# Mutating a minibinder against RaiA

The target is ribosome-associated translation inhibitor RaiA from a Deltaproteobacteria bacterium.

Target sequence: MAFSIEVRFRDMASSPALEQFVRRWAAKLSRVHDRITHCEVVIDRPHQHQRQGQRVHVRVTLGVPGADVVVSHDQALDGAHEDAYVAVRDAFRAARRQLEQHARSLRDPEPEVVW

Starting binder: DDELIEGFTPEERREFRRLMAEAVDAIERGNIPAVQQLELKLFQLFAARLERRRRENGEDEDDWDAEDDRGIEFMRRLWALLARMVEERRRRRR

Co-folded model of the target and the binder:
């Protein structure tokens, strides 16, 4: 079952290889979590000032029944080319964990608090 | 050590060598869009090998973390090799 994937680069040049890495992650998620309806990934460089070094920010939004799962991750760019890939990996790992927690909540409804 | 191309088919090895040479040329010219496209094509060779290994092993290589780490390591070694090739060319021109 296919779902929509959107990858956006903000305040930085697009990177076709990084986009492909993102799309592979999203495809893996969709194969084990068939309730995902869409995935949006925004990758940006939130700051032009270089006093703290360069950073990359990755936000992953997964549309699922009941609520969106939204995760953000910031990563320092230490000059290594793989740093952006690490940021994507870590953002998706966090998204996977939240997606799994969401699935558990739907399966095991929490008893309502009685006062 | 050519761990980077281990498991490529002979055709993939020829393509890898061609793409690497083109990438060195693009880097020396500062042609950022070309470098980015060549990086994508090199990643696609890695991805094809990965999918082939998964099919051949038929085992639970569904450890997503290991797969991601292999991809990140491939990109790291790729860029390290590119940097060495560019530096070697620069030295020979002197």
């Amino acid at each position: 079952m296919a779902f929509s994937i959107e990858v956006r680069f903000r305040d930085m040049a697009s990177s076709p290889a990084l986009e492909q890495f993102v799309r592979r992650w999203a495809a893996k998620l969709s194969r084990v979590h068939d309730r995902i309806t869409h995935c949006e990934v925004v990758i940006d460089r939130p700051h032009q000032h270089q006093r703290q070094g360069q950073r990359v920010h990755v936000r992953v939004t997964l549309g699922v029944p009941g609520a969106d799962v939204v995760v953000s991750h910031d990563q320092a760019l230490d000059g290594a080319h793989e740093d952006a890939y690490v940021a994507v990996r870590d953002a998706f790992r966090a998204a996977r964990r939240q997606l799994e927690q969401h699935a558990r909540s739907l399966r095991d409804p929490e008893p309502e608090v009685v006062w | 050590d050519d761990e980077l191309i281990e498991g490529f088919t002979p055709e993939e090895r020829r393509e890898f060598r061609r793409l690497m040479a083109e990438a060195v040329d693009a880097i020396e010219r500062g042609n950022i869009p070309a470098v980015q496209q060549l990086e994508l094509k090199l990643f696609q060779l890695f991805a094809a090998r990965l999918e082939r290994r998964r099919r051949e092993n038929g085992e639970d290589e569904d450890d997503w973390d290991a797969e991601d780490d292999r991809g990140i390591e491939f990109m790291r070694r790729l860029w390290a090799l590119l940097a060495r090739m560019v530096e070697e060319r620069r030295r020979r021109r002197r």

All structures and binding changes here are computed predictions, not lab measurements.

## 1. E39->L/A47->K

In the binder's second helix, E39 rests against target A17 and hydrogen-bonds to target Y85, while A47 just grazes target R24. Predicted binding is much weaker with the pair, so the starting design stays the running best.

The variant cannot be placed reliably on the target. Leucine cannot make the hydrogen bond, and lysine may repel R24, so either mutation could be responsible.

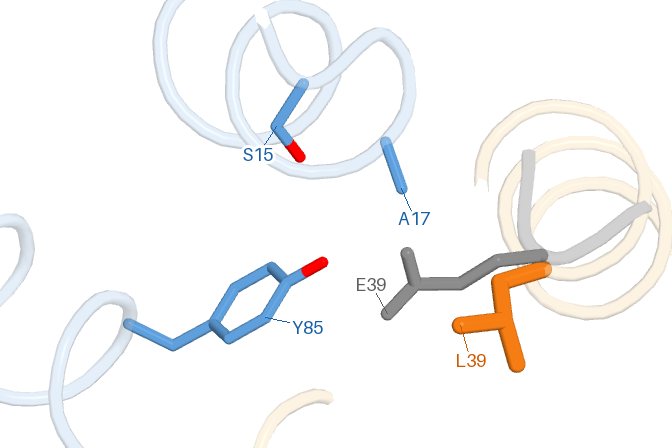
E39->L overlaid on the earlier pose, with the old side chain gray, the new one orange and target S15, A17 and Y85 blue. Dashes in these pictures mark polar contacts in a single prediction; the description keeps to bonds found in a majority of the models.

## 2. E39->R

The same binder glutamate, partner of target A17 and Y85, now changes alone. The result is much weaker predicted binding, and the mutation is dropped.

There is no trustworthy pose to inspect, but position 39 evidently matters. A long, positive side chain probably cannot replace a hydrogen-bond acceptor beside Y85.

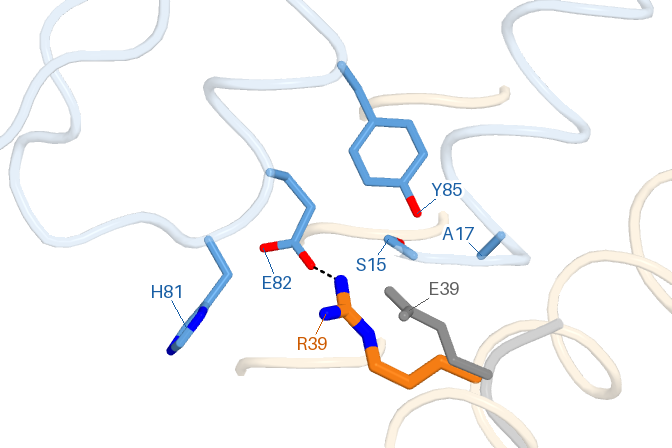
E39->R with target S15, A17, H81, E82 and Y85.

## 3. L40->W/R76->S

Binder L40 sits against target P16, A17 and Q20, and binder R76, in the third helix, touches target E82. Predicted binding comes out far weaker, so neither mutation is kept.

No dependable pose emerges. Tryptophan may be too bulky against the target helix, or serine may give up a useful contact with E82.

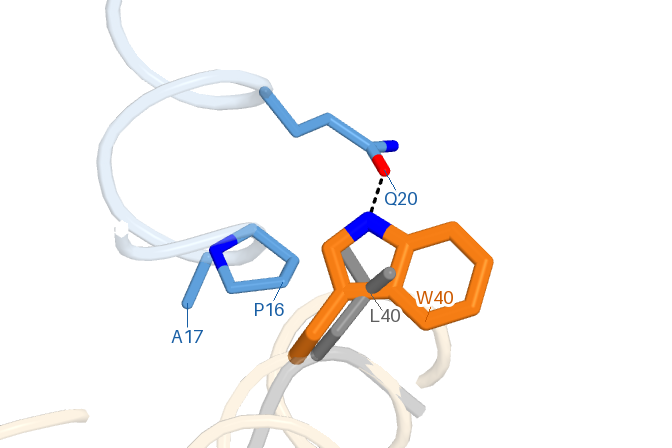
L40->W beside target P16, A17 and Q20.

## 4. D68->A/L81->E

In the binder's third helix, D68 touches target W25 and R89, hydrogen-bonds to W25 and forms a salt bridge with target K28. Binder L81 has no lasting target contact. Predicted binding is stronger, and this variant becomes the running best.

A68 still lies against W25 and R89 without the polar bonds. Elsewhere, binder I72 loses target F21, and binder R54 ends up near the like-charged K28. Burying a carboxylate beside tryptophan may cost more than its bonds repay, though E81 could also contribute.

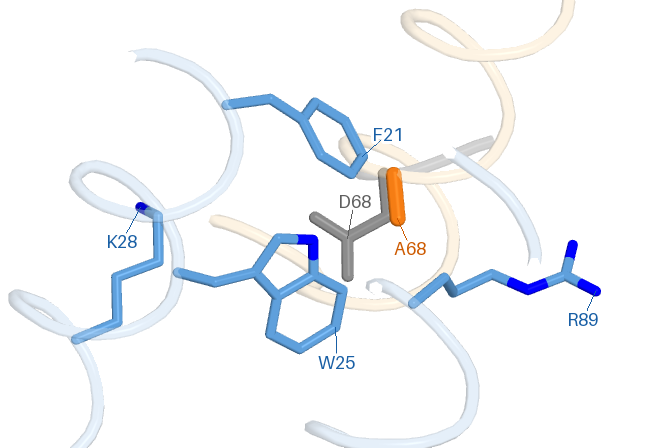
D68->A among target F21, W25, K28 and R89.

## 5. A47->E/A83->E

Binder A47 only brushes target R24, and A83, in the binder's third helix, has no steady partner. Together the mutations give stronger predicted binding, and both are carried forward.

E47 forms a salt bridge with R24 and lies against target Q20, hydrogen-bonding to it. E83 hydrogen-bonds to target H81. Binder Q36 also gains target P16, while binder F43 loses R24. The glutamates plausibly help by reaching polar groups that alanine cannot, although their shares are not separated here.

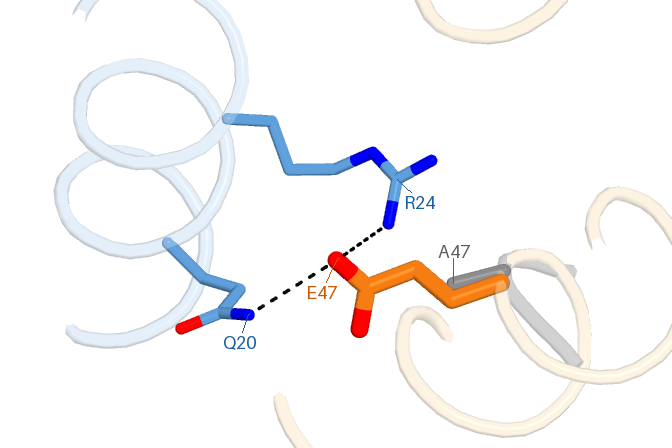
A47->E with target Q20 and R24.

## 6. G71->I

G71, in the binder's third helix, makes no consistent contact with the target. With isoleucine there, predicted binding is stronger, making this the new running best.

I71 settles against target F21. The likely gain comes from covering an aromatic ring with a hydrophobic side chain, and replacing glycine may also steady the helix.

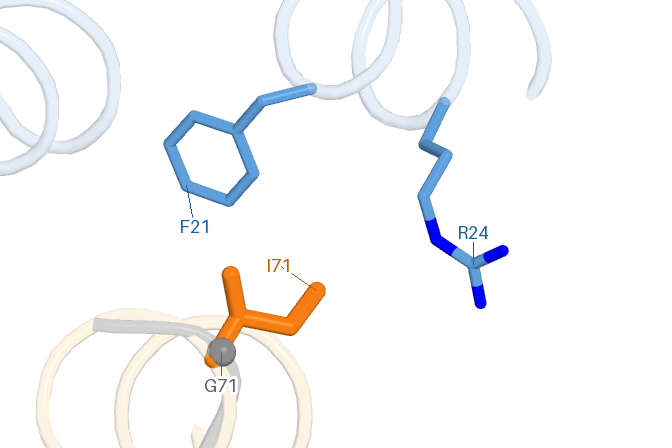
G71->I near target F21 and R24.

## 7. W64->F/M75->Y

On the binder's third helix, W64 contacts target W25, K28, L29 and R96, and M75 lies against target Y85. This variant has weaker predicted binding and is set aside.

F64 loses L29 but keeps the other partners, while Y75 touches target H81 and E82 as well as Y85. The contacts alone do not explain the decline, though a rigid ring may fit less well than flexible methionine.

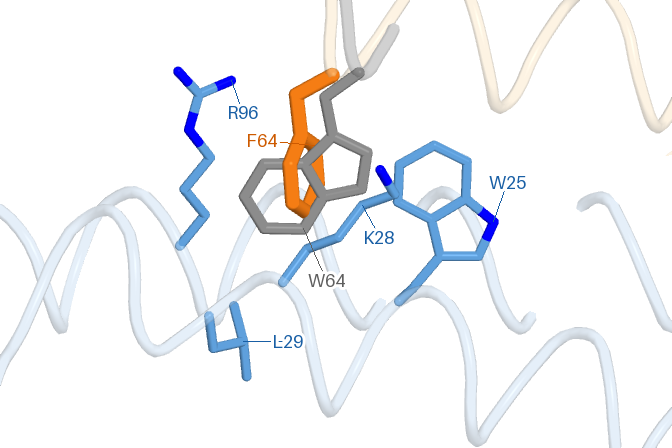
W64->F with target W25, K28, L29 and R96.

## 8. W64->E

Binder W64, nestled against target W25, K28, L29 and R96, becomes an acid. Predicted binding is about the same, and the running best keeps its tryptophan.

E64 still touches W25 and K28 and forms salt bridges with target R31 and R96, while binder D62 loses its bridge to K28. Charge pairing seems to offset lost packing on this basic patch. Since tryptophan is replaceable, suspicion in variant 7 shifts toward M75->Y, although phenylalanine could not compensate by charge.

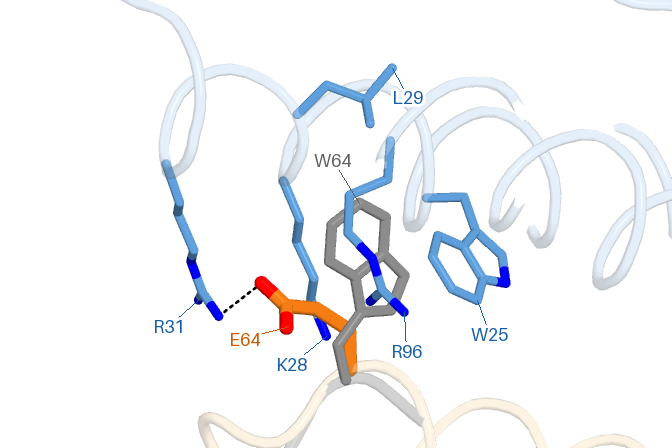
W64->E among target W25, K28, L29, R31 and R96.

## 9. E67->D/I72->V

In the binder's third helix, E67 forms salt bridges with target R24 and K28, and I72 contacts target E82, Y85, V86 and R89. Shortening both leaves predicted binding essentially unchanged, and neither is adopted.

D67 has no steady partner, and V72 retains only Y85 and R89. Other contacts rearrange, including a new hydrogen bond from binder Q44 to target Q20, which may offset the losses.

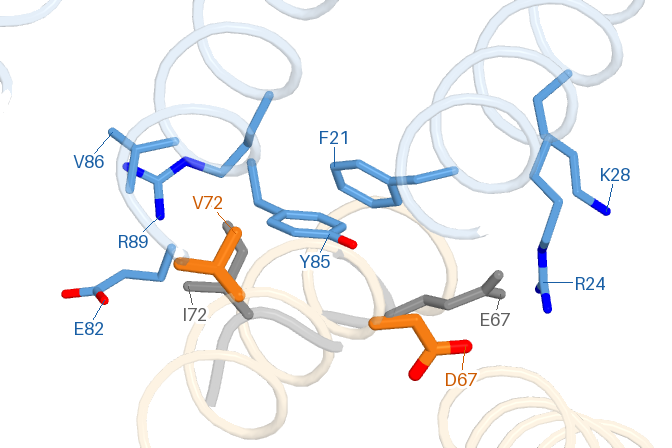
E67->D/I72->V with target F21, R24, K28, E82, Y85, V86 and R89.

## 10. R76->K/E83->S

Binder R76 touches target E82, and binder E83 hydrogen-bonds to target H81. Predicted binding holds roughly level, so the running best stands.

K76 preserves the E82 contact, while S83 loses H81. That hydrogen bond appears dispensable, which suggests that E47 matters more in variant 5.

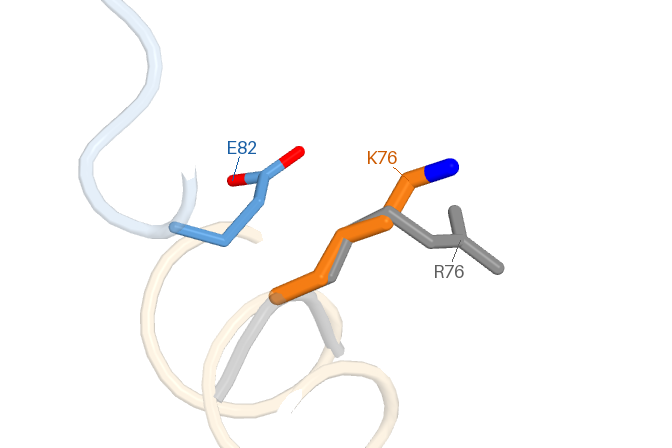
R76->K beside target E82.

## 11. Q36->Y/D69->Y

Binder Q36, in the second helix, hydrogen-bonds to the backbone of target S14. Binder D69, in the third, pairs with target R89 and R93. There is no clear change in predicted binding, and the tyrosines are not kept.

Y36 leans on target P16, and Y69 has no stable contact. Binder E61 gains a salt bridge to target R31, while binder D65 and E83 lose their bonds to target R96 and H81, respectively. The gains may balance the losses, or these polar links may each be worth little.

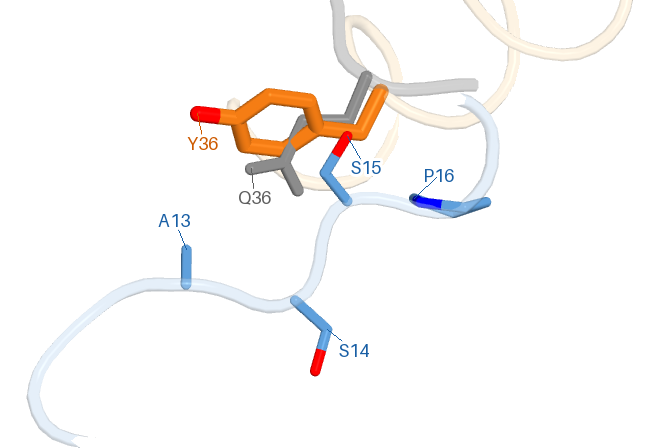
Q36->Y near target A13, S14, S15 and P16.

## 12. E6->R

E6 lies in a binder loop with no lasting target contact. Reversing its charge gives similar predicted binding, and the running best is unchanged.

R6 finds no partner either, probably because it is too far from the interface.

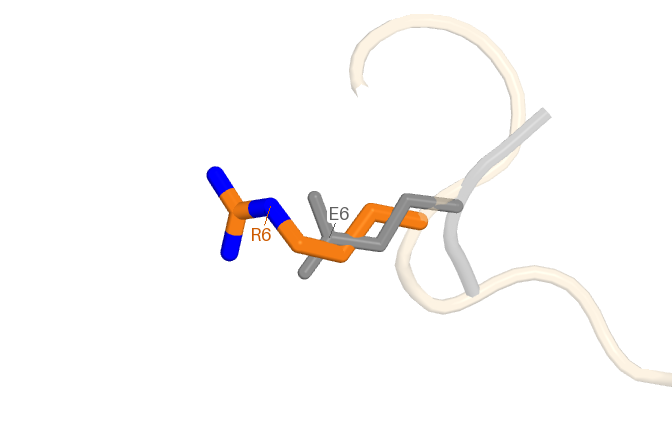
E6->R, with no target residue close enough to draw.

## 13. V24->A

V24, in the binder's first helix, does not engage the target. Predicted binding stays about where it was, and valine is retained.

A24 is also away from the interface. Binder D62 loses its salt bridges to target K28 and R31, hinting that they contribute little.

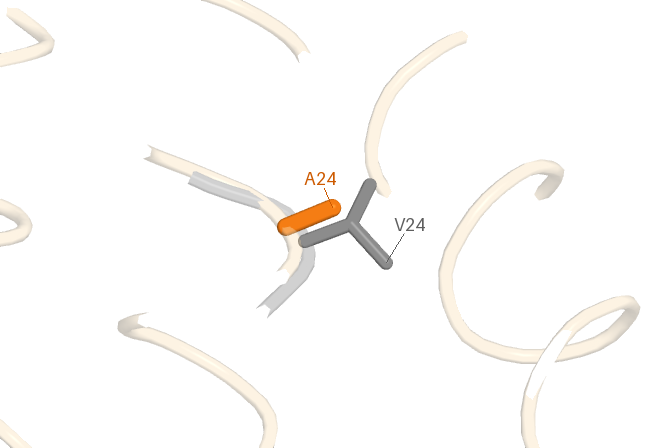
V24->A, with no target residue near enough to show.

## 14. W64->E/E83->G

Binder W64 rests on target W25, K28, L29 and R96, and binder E83 bonds to target H81. Replacing both makes little difference to predicted binding, so the running best remains.

E64 again touches W25 and K28 and pairs with target R31 and R96. G83 loses H81, and binder D62 loses its salt bridges. This supports the idea that position 64 can trade packing for charge and that the H81 bond is optional.

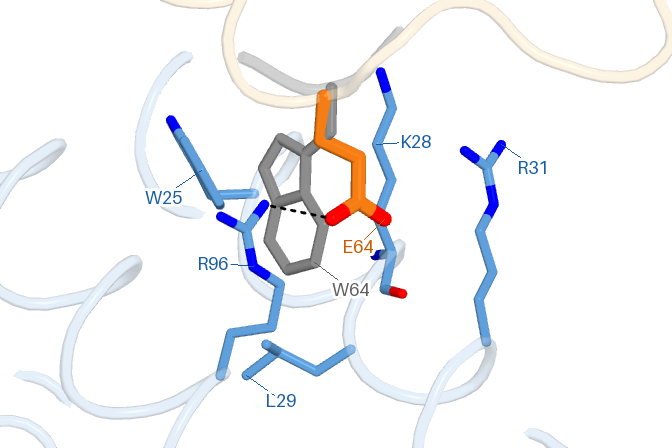
W64->E with target W25, K28, L29, R31 and R96.

## 15. E47->H/L50->K

Binder E47 hydrogen-bonds to target Q20 and forms a salt bridge with target R24, which binder L50, a helical turn away, only skims. Predicted binding is weaker, and both mutations are discarded.

H47 touches and hydrogen-bonds to R24, but the salt bridge and Q20 contacts disappear. K50 has no steady partner, and binder D62 loses target R31. Losing the acid beside R24 is the likely cause, though the added positive charge may also hurt.

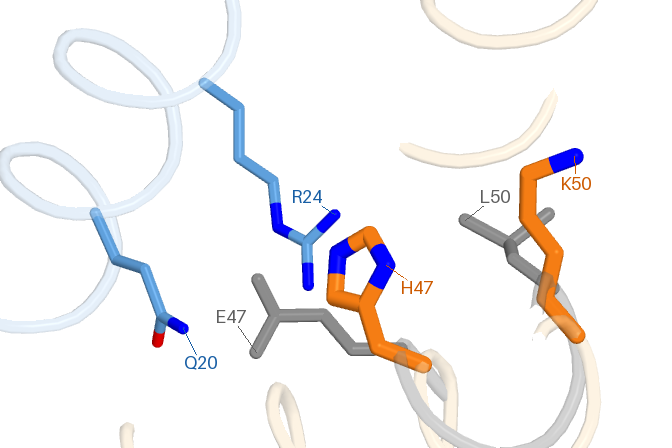
E47->H/L50->K near target Q20 and R24.

## 16. L40->I/D65->Y

In the running best, binder L40 contacts target P16 and A17, and third-helix D65 pairs with target R93 and R96. The variant shows comparable predicted binding and is not carried forward.

I40 keeps both partners and adds target Q20. Y65 trades its salt bridges for packing against target W25, R93 and R96. A similarly sized aliphatic residue apparently suits position 40, and the ring may make up for the lost charge.

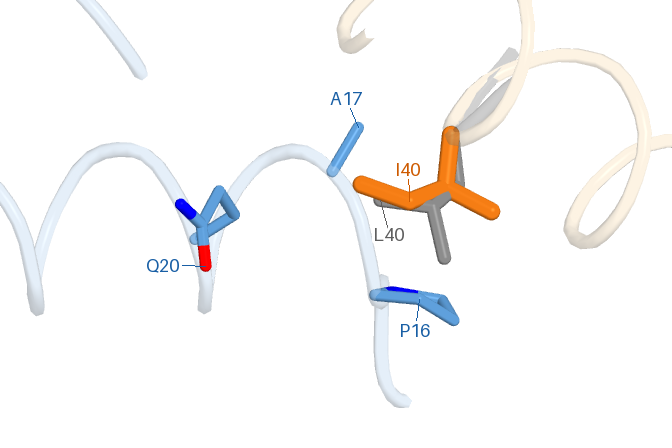
L40->I beside target P16, A17 and Q20.

## 17. D62->E/D65->E

Binder D62, in a loop, forms salt bridges with target K28 and R31, as binder D65 does with target R93 and R96. Lengthening both acids leaves predicted binding much the same, and neither change is kept.

E62 maintains both bridges, while E65 holds only R93. The target's flexible basic side chains can probably accommodate either length.

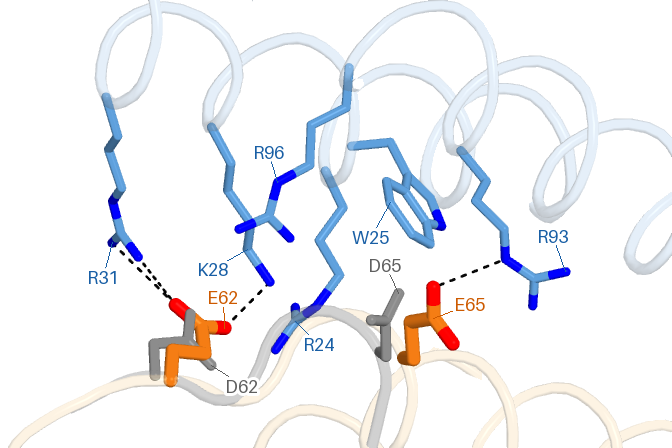
D62->E/D65->E with target R24, W25, K28, R31, R93 and R96.

## The final design and what the predictions favor

The overall best is variant 6, carrying A47->E/D68->A/G71->I/L81->E/A83->E. Its predicted binding is much stronger than the starting design's, and its interface is modelled with confidence.

Final binder: DDELIEGFTPEERREFRRLMAEAVDAIERGNIPAVQQLELKLFQLFEARLERRRRENGEDEDDWDAEADRIIEFMRRLWAELERMVEERRRRRR

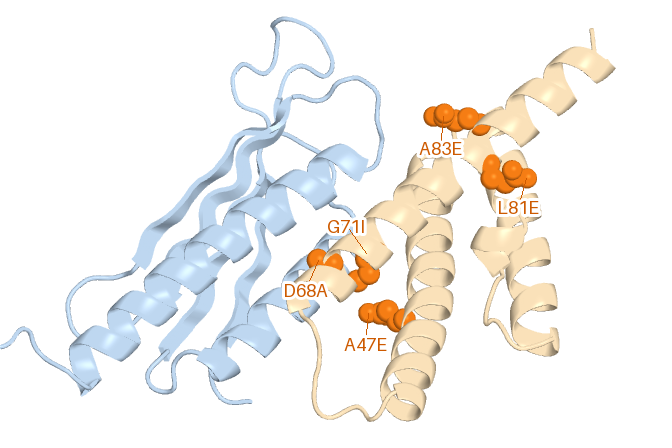
The final complex, with the target pale blue, the binder pale orange and side chains that differ from the start as orange spheres.

The predictions favor a binder whose second and third helices cover target F21, W25 and Y85 with nonpolar side chains. Binder F43, A68, I71, I72 and M75 do this job. Isoleucine at 71 is the only gain shown by a single mutation, while the small, uncharged residue at 68 arrives in a pair.

Around that center, acids suit the target's basic residues. The best-supported is binder E47, facing target R24 and Q20. Binder position 64 accepts tryptophan or glutamate, and the acids at 62, 65, 67, 69 and 83 tolerate the replacements tried. Near target P16 and A17, the predictions favor keeping binder E39 and a leucine or isoleucine at 40.

The clearest thing to avoid in the binder is arginine at 39. Leucine at 39, tryptophan at 40, lysine or histidine at 47, lysine at 50, phenylalanine at 64, tyrosine at 75 and serine at 76 also accompany weaker predicted binding, but only in paired mutations, so their individual costs remain uncertain.